Nanobody mutants against an actinomycete phosphopantetheine-binding protein

Target sequence: MSVDVFAFLVDALKSMNYDTSSVTRETALGANGLELESLAVAEVSIQVEDAYGVRFDEDEAERLAMMTVGDLADEITARMGQK

Starting nanobody (VHH): EVQLVESGGGVVQPGGSLRLSCAASGFTLGSYNMYWYRQAAGIERELIASILRSGLEYYVDSVKGRFTISRDNSENTMYLQMNSLRAEDTGLYYCARVETEPDPDYPYYEIASIYWGQGTLVTVSS

In silico complex, binder last:
């Protein structure tokens, strides 16, 4: 079974009660977009690690909050290609 | 046609420096997330650095503080400045463009578009 990284991220955000009805690759996770709080960023990071084995260091939280959903999907894909 | 061409590899002594270039054609480099990988003999390629279209950078721990990714959008070229080189940095270095999107026909699957260059060899030896 293949797991779609973008679809996974949308589902994770929806499960945290964010409005995902208009999410695209260009939707920002933080400011000017979904405005994820620090707990939500941490929860997304945990779900990504559980699903894909891709680890984000604790000092990456600010960088993650500055990404778009598409940026994060690309980054997960790039890091998976290294296992 | 999307093409990536790496250059700047060579033989250097431990502690030395090299600057790698990744010249892009067929697309605007600054509009895409771009990555550097390296591959030692007998090992799979490993991600070592990224620069997002926004300018955000990432480095793996083994190169943090020694390598710097950058780009010059006017030259449509990405760079990797490698300082304080070590024997374990020896390998073939690739630049890549990575982009993933939901498959419009199969929403539970993704389309990943990865474009690689041919690689440039870096040898660090005494």
């Amino acid at each position: 079974m293949s797991v779609d990284v973008f679809a996974f991220l949308v589902d994770a955000l929806k499960s945290m009660n964010y409005d995902t009805s208009s999410v695209t690759r260009e939707t920002a996770l933080g400011a000017n977009g979904l405005e994820l709080e620090s707990l939500a960023v941490a929860e997304v990071s945990i779900q990504v690690e559980d699903a894909y084995g891709v680890r984000f260091d604790e000092d990456e939280a600010e960088r993650l909050a500055m990404m778009t959903v598409g940026d994060l999907a690309d980054e997960i894909t790039a890091r998976m290609g290294q296992k | 046609e999307v093409q990536l061409v790496e250059s700047g590899g060579g033989v250097v002594q431990p502690g030395g420096s090299l600057r790698l270039s990744c010249a892009a054609s067929g697309f605007t480099l600054g509009s895409y997330n771009m990555y550097w990988y390296r591959q030692a003999a007998g090992i799979e390629r490993e991600l070592i650095a990224s620069i997002l279209r926004s300018g955000l950078e990432y480095y793996v721990d083994s190169v943090k503080g020694r390598f710097t990714i950058s780009r010059d959008n006017s030259e449509n070229t990405m760079y990797l400045q490698m300082n304080s080189l070590r024997a374990e940095d020896t390998g073939l270095y690739y630049c890549a463009r990575v982009e993933t999107e939901p498959d419009p026909d199969y929403p539970y699957y993704e389309i990943a578009s990865i474009y690689w260059g041919q690689g440039t060899l870096v040898t660090v030896s005494s």

The site was a mostly helical surface spanning target E60 to R79, bordered by loop residues such as R25 and E26. The nanobody's CDR2 covered target R63, M66 and M67, CDR1 and CDR3 met at target D74, and the framework rested against target A78. Numbering is sequential along each chain, not by an antibody scheme, and all mutations are in the binder. The structures were computed, so read every effect on binding as a prediction, not a measurement.

1. L52W+L56V underperformed the starting design by a wide margin in silico. L52 had rested on target M67 and D71, and L56 on target R63 and M66. The mutant had no reliable binding pose. Tryptophan may have crowded the methionine patch, or valine fallen short of it.

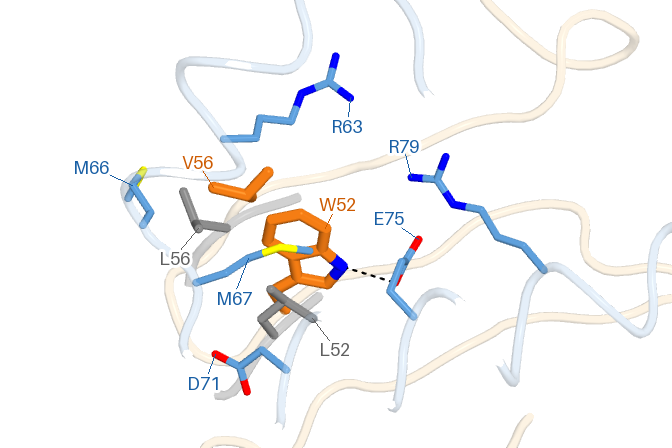
L52W+L56V near target R63, M66, M67 and D71, with old side chains gray, new ones orange and target residues blue. Only one of the repeated predictions is pictured each time, with dashes for its possible hydrogen bonds; a bond that most other predictions lack is treated as absent in the text.

2. L56Y underperformed the parent, still the starting design, and could not be placed with confidence. A rigid aromatic ring may fit against target R63 and M66 less readily than leucine did.

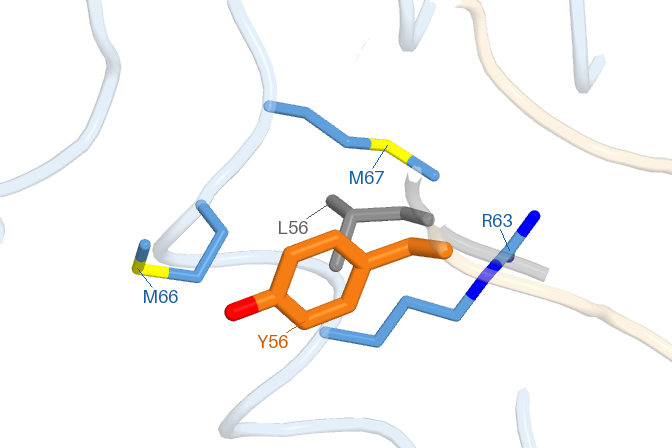
L56Y beside target R63, M66 and M67.

3. D103K+E110L ran about level with the parent and was not kept. Neither residue at 103 held a steady contact. Where E110 had grazed target V3 and D4, L110 lay against target F6 and made a backbone hydrogen bond to target D4. R53, however, lost its salt bridge to target D71, possibly offsetting the gain.

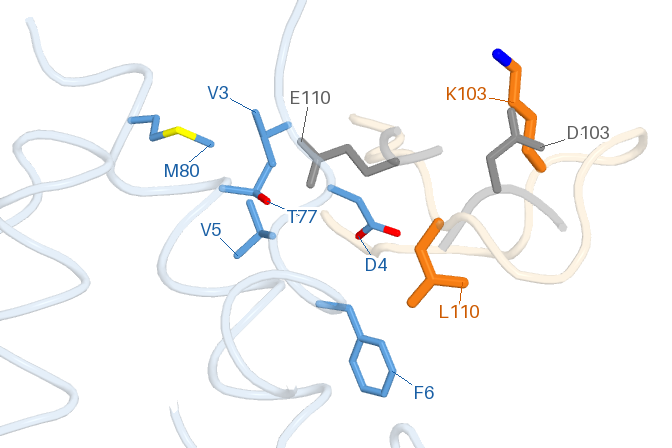
D103K+E110L with target V3, D4 and F6.

4. S50W+Y108L+Y109H heavily underperformed in silico, leaving no dependable pose. S50 had hydrogen-bonded to target R63, while the two tyrosines had little or no contact. A bulky ring in serine's small polar space is the likeliest cause, though it was not tested alone.

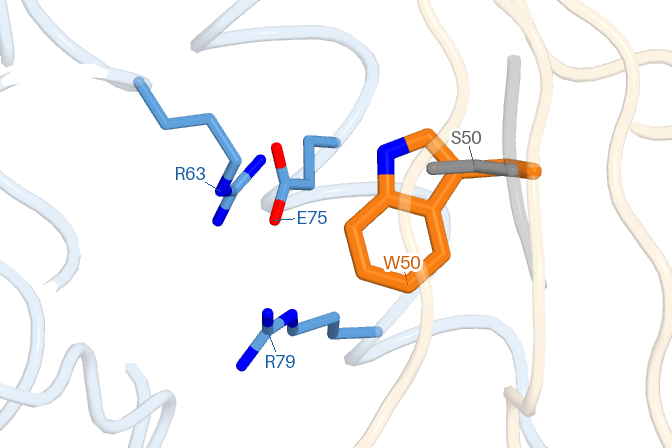
S50W among target R63, E75 and R79.

5. With V98G+E99R+T100E, the mutant badly underperformed the parent. V98 had leaned on target T77, E99 had brushed target D74, and T100 had hydrogen-bonded to target R25 and D74. No convincing complex emerged. Glycine removed a packing side chain and glutamate probably brought negative charge near target D74, but the three effects cannot be separated.

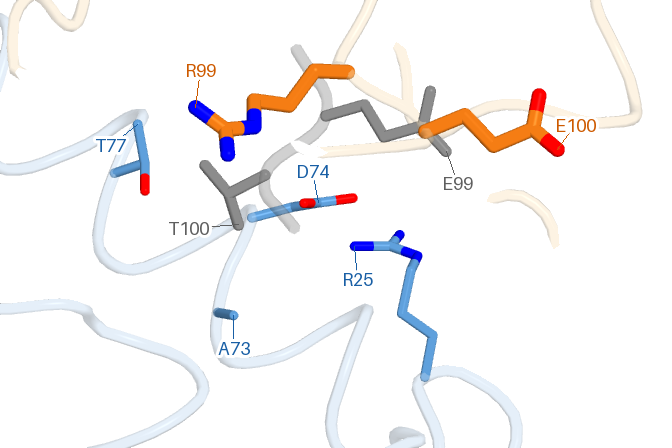
E99R+T100E laid onto the parent's pose, with target R25, A73, D74 and T77.

6. T100V greatly outperformed the parent in silico and was carried forward. Valine kept the backbone hydrogen bonds to target R25 and D74, gave up threonine's side-chain bond to D74, and settled against target A73 and T77. Swapping a hydroxyl for a methyl barely changes size, so this spot apparently preferred a nonpolar group. Elsewhere, K64 gained a salt bridge to target D59, and E110 a hydrogen bond to the backbone of target F6.

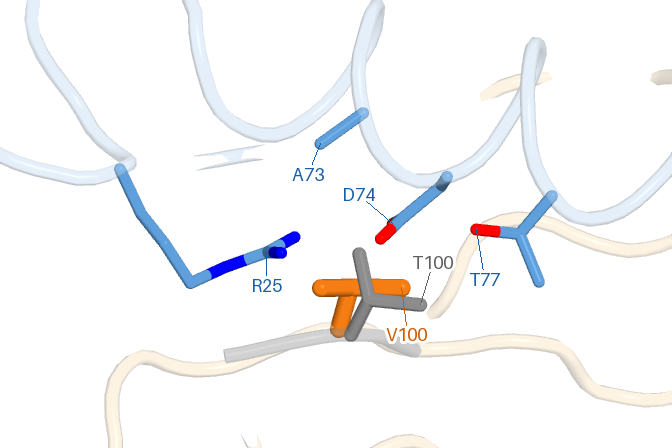
T100V with target R25, A73, D74 and T77.

7. E57T+V98I outperformed the T100V parent and replaced it. Position 57 bonded to target R63 through its backbone both before and after. V98 had touched target D74 and T77, whereas I98 covered T77 and A78, a plausible home for an extra carbon. I111 and A112 also reached target M1, although some contacts, including the K64 salt bridge, disappeared.

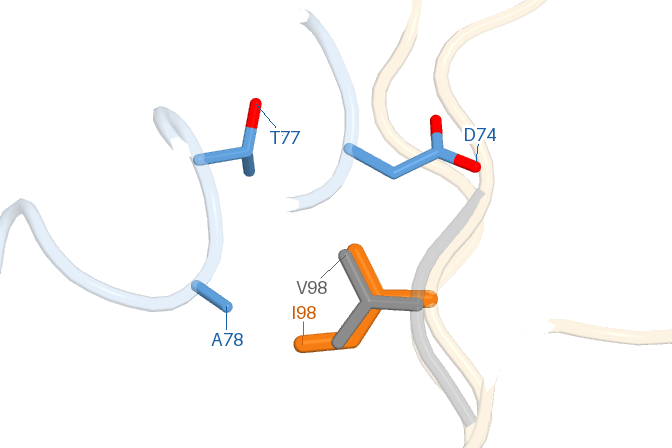
V98I against target D74, T77 and A78.

8. Y58Q+E110R underperformed severely, with no trustworthy pose. Y58 had lain across target E60, R63 and R79, and E110 had hydrogen-bonded to the backbone of target V5, F6 and A7. Glutamine lacks the ring's broad face, and arginine's side chain cannot accept bonds from backbone amides, so either could have contributed.

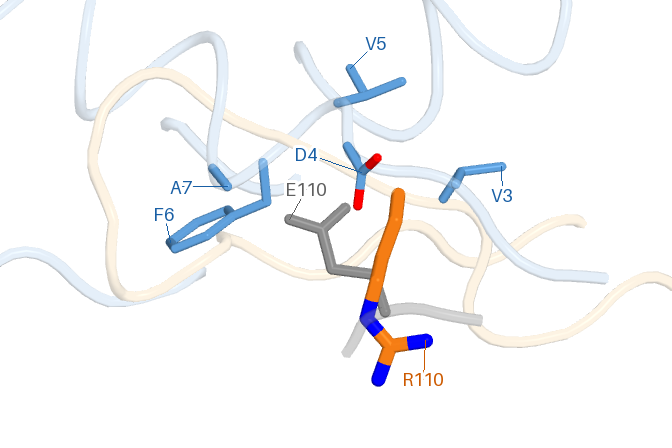
E110R laid onto the parent's pose, beside target V3 through A7.

9. The reversion T57E roughly matched the parent in silico. The backbone bond to target R63 persisted, K64 regained target D59, and I111 left target M1. This suggests that V98I supplied the gain in mutant 7. The parent retained T57.

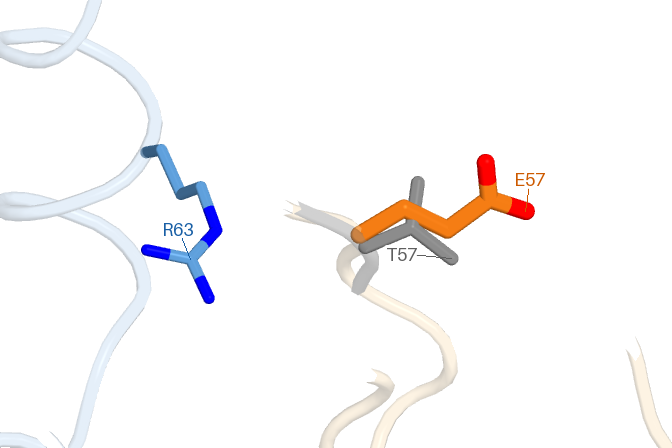
T57E next to target R63.

10. L52K+E99Y underperformed the parent. K52 formed a salt bridge to target E75 but no longer touched target M67, while Y99 replaced a salt bridge to target R25 with a hydrogen bond. S50 and Y58 both lost contact with target R63, so the new charge pair may have come at the expense of the surrounding CDR2 fit.

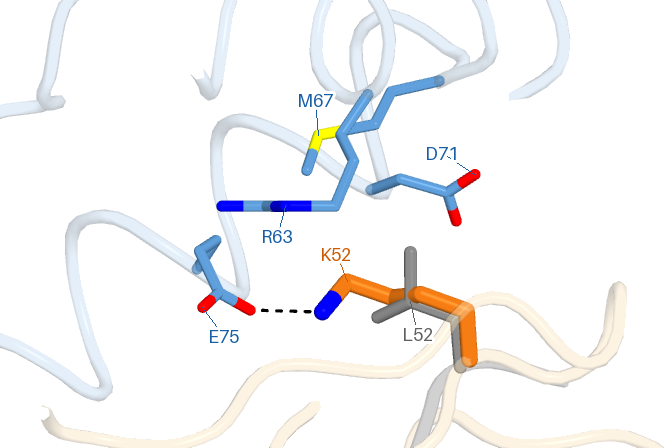
L52K with target R63, M67, D71 and E75.

11. In silico, N33H+E99K strongly underperformed. H33 kept asparagine's hydrogen bonds to target D71 and D74 and pressed against both, while K99 turned the salt bridge with target R25 into a meeting of positive charges. Y37 and L47 lost their packing against target A78. Crowding at 33 or repulsion at 99 could have contributed, but neither was isolated.

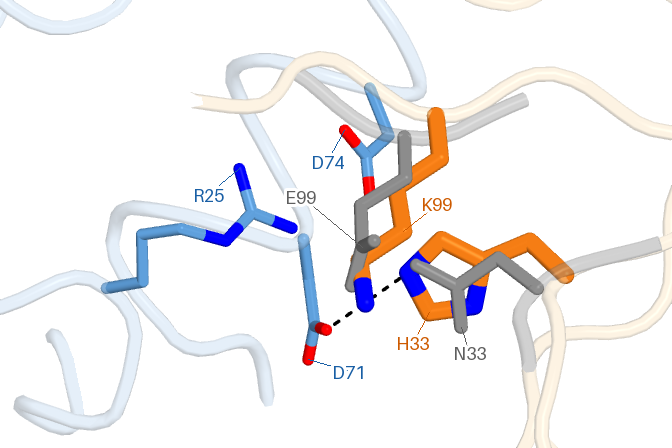
N33H+E99K near target R25, D71 and D74.

12. Y35F+Y109S+E110H outperformed the parent in silico, and all three mutations were kept. Without its hydroxyl, the ring at 35 contacted target D74 and E75 as well as A78. H110 exchanged glutamate's bonds to the target backbone for hydrogen bonds to target D4, staying against target F6. S109 only skimmed target D4, L47 gained a backbone bond to target Q82, and the contacts with target M1 vanished. A closer fit at 35 or 110 is plausible, but the credit belongs to the set.

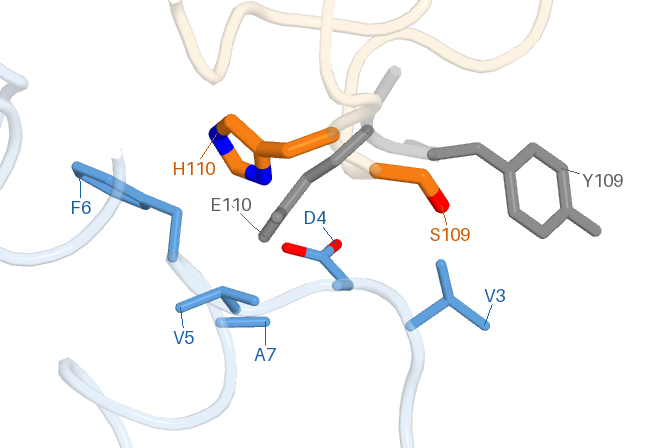
Y109S+E110H beside target V3 through A7.

13. H110G+A112V underperformed this new parent. Glycine preserved the backbone bond to target D4 but lost histidine's side-chain bond and its packing against target D4 and F6. V112, like alanine, scarcely reached target T77. The missing histidine contacts offer the simplest explanation, although valine may have had its own cost.

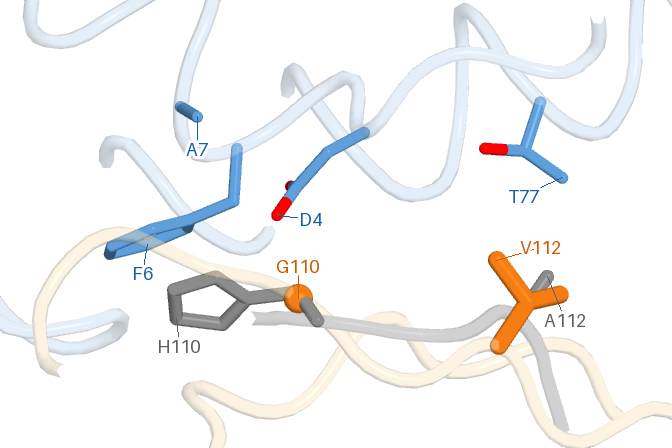
H110G+A112V with target D4, F6, A7 and T77.

14. A112Y alone underperformed in silico. Tyrosine made fuller contact with target T77 than alanine had, but L47 lost its backbone bond to target Q82. The added bulk may have shifted how the nanobody sat.

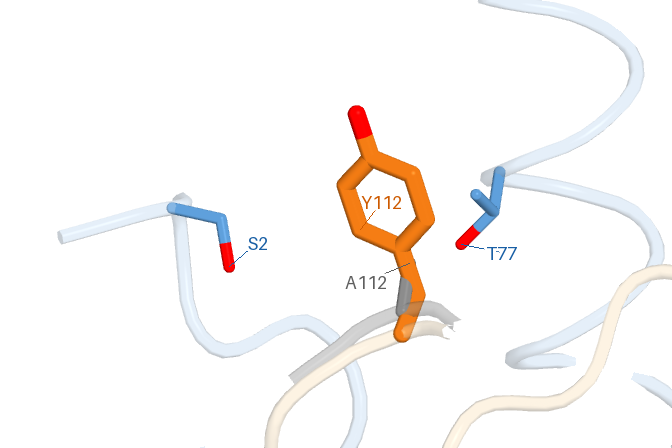
A112Y near target S2 and T77.

15. N33K+Y58W underperformed by a large margin. K33 replaced hydrogen bonds with salt bridges to target D71 and D74, but also approached the positive target R25. W58 kept tyrosine's packing partners and added a hydrogen bond to target E60. These contacts hardly explain so large a drop, though both mutants that enlarged N33 fared poorly.

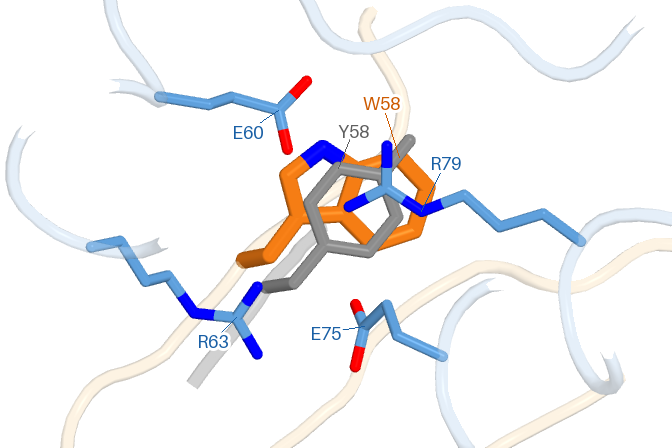
Y58W among target E60, R63, E75 and R79.

16. V100Y drastically underperformed the parent and yielded no credible pose. Valine had fitted against target A73 while its backbone bonded to target R25 and D74. Tyrosine was probably too large to let CDR3 lie that close.

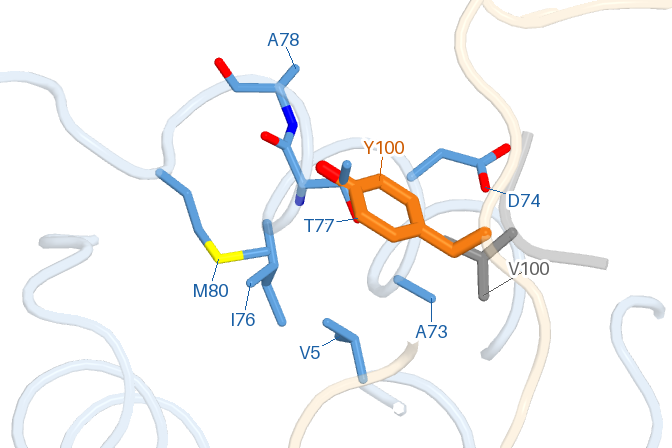
V100Y laid onto the parent's pose, with target A73, D74, I76 and T77.

17. Y58F+E99K+S109R came out about even in silico and was not adopted. F58 kept the packing against target E60, R63 and R79, suggesting that the hydroxyl was dispensable. R109, like serine, only grazed target D4, and H110 lost side-chain contact with that residue. K99 again gave up the salt bridge to target R25, and its tolerance here casts more suspicion on N33H in mutant 11.

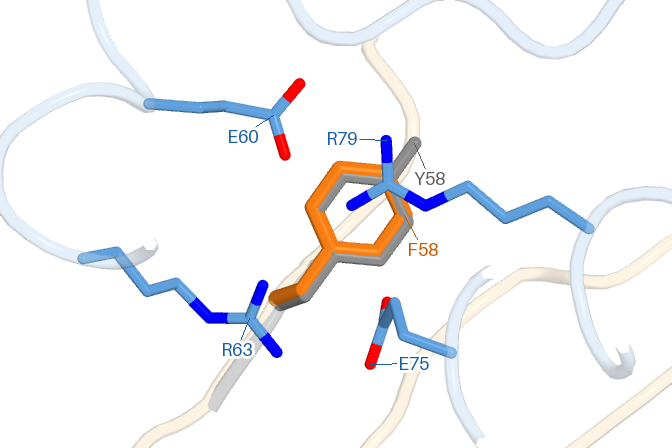
Y58F with target E60, R63, E75 and R79.

18. I98N+I114V underperformed the parent. N98 still touched target T77 and bonded to the backbone of target D74, but no longer covered target A78. V114 lost a marginal contact with target T77, F35 left target E75, and R53 lost its salt bridge to target D71. The new hydrogen bond seemingly did not repay the lost nonpolar packing.

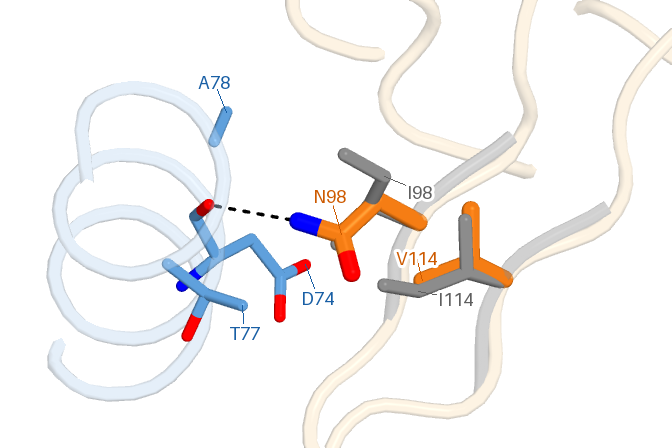
I98N+I114V near target D74, T77 and A78.

19. L52H+S109N+H110I sharply underperformed in silico. H52 stayed against target M67 and D71 and added a hydrogen bond to the latter. I110 kept its packing and backbone bond but lacked the side-chain bond to target D4, and N109 remained peripheral. Such modest changes leave the size of the loss unexplained, although every mutant that replaced L52 underperformed.

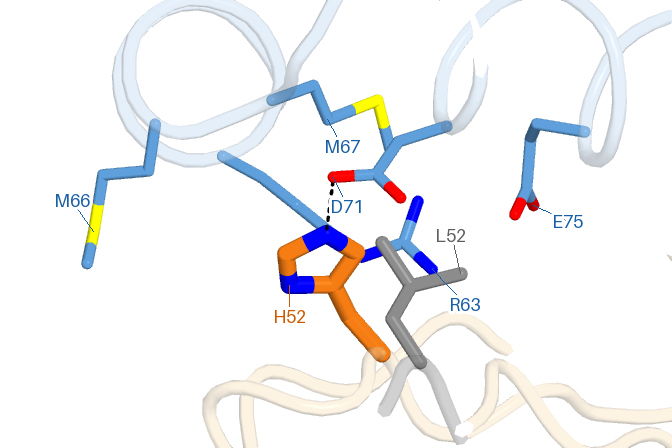
L52H with target R63, M66, M67, D71 and E75.

The best design was mutant 12, carrying Y35F+E57T+V98I+T100V+Y109S+E110H. It far outperformed the start in silico, with a confidently predicted interface.

Final sequence: EVQLVESGGGVVQPGGSLRLSCAASGFTLGSYNMFWYRQAAGIERELIASILRSGLTYYVDSVKGRFTISRDNSENTMYLQMNSLRAEDTGLYYCARIEVEPDPDYPYSHIASIYWGQGTLVTVSS

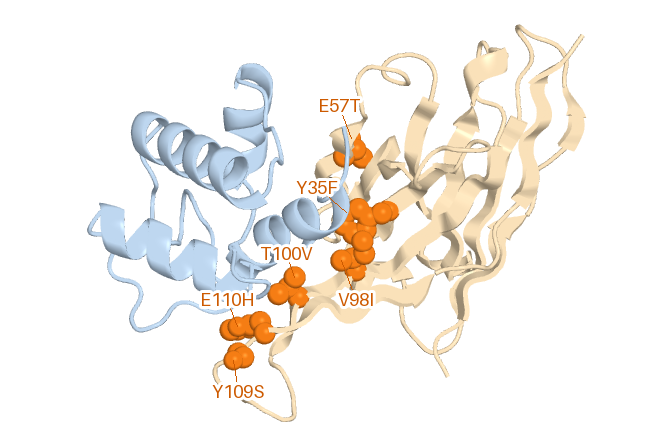
The whole final complex, with the target pale blue, the binder pale orange and side chains that differ from the start as orange spheres.

For this target, the predictions favored compact nonpolar side chains against the helix bearing target A73, T77 and A78. Binder V100 had the clearest support, followed by I98, with F35 alongside. In CDR2 they favored leucines at 52 and 56 over the target methionines, a small polar S50, and tyrosine or phenylalanine at 58 across target R63 and R79. Binder N33 and R53 supplied polar partners for the acidic patch around target D71, and H110 met target D4 and F6. Many of these preferences rest on combined mutations, while positions 57, 103 and 109 appeared more permissive.

The predictions argued against large rings at 50, 56, 100 and 112, enlarging N33, replacing L52, and putting polar or charged groups at 98 or 100. An added hydrogen bond or salt bridge was, by itself, a poor guide to predicted binding.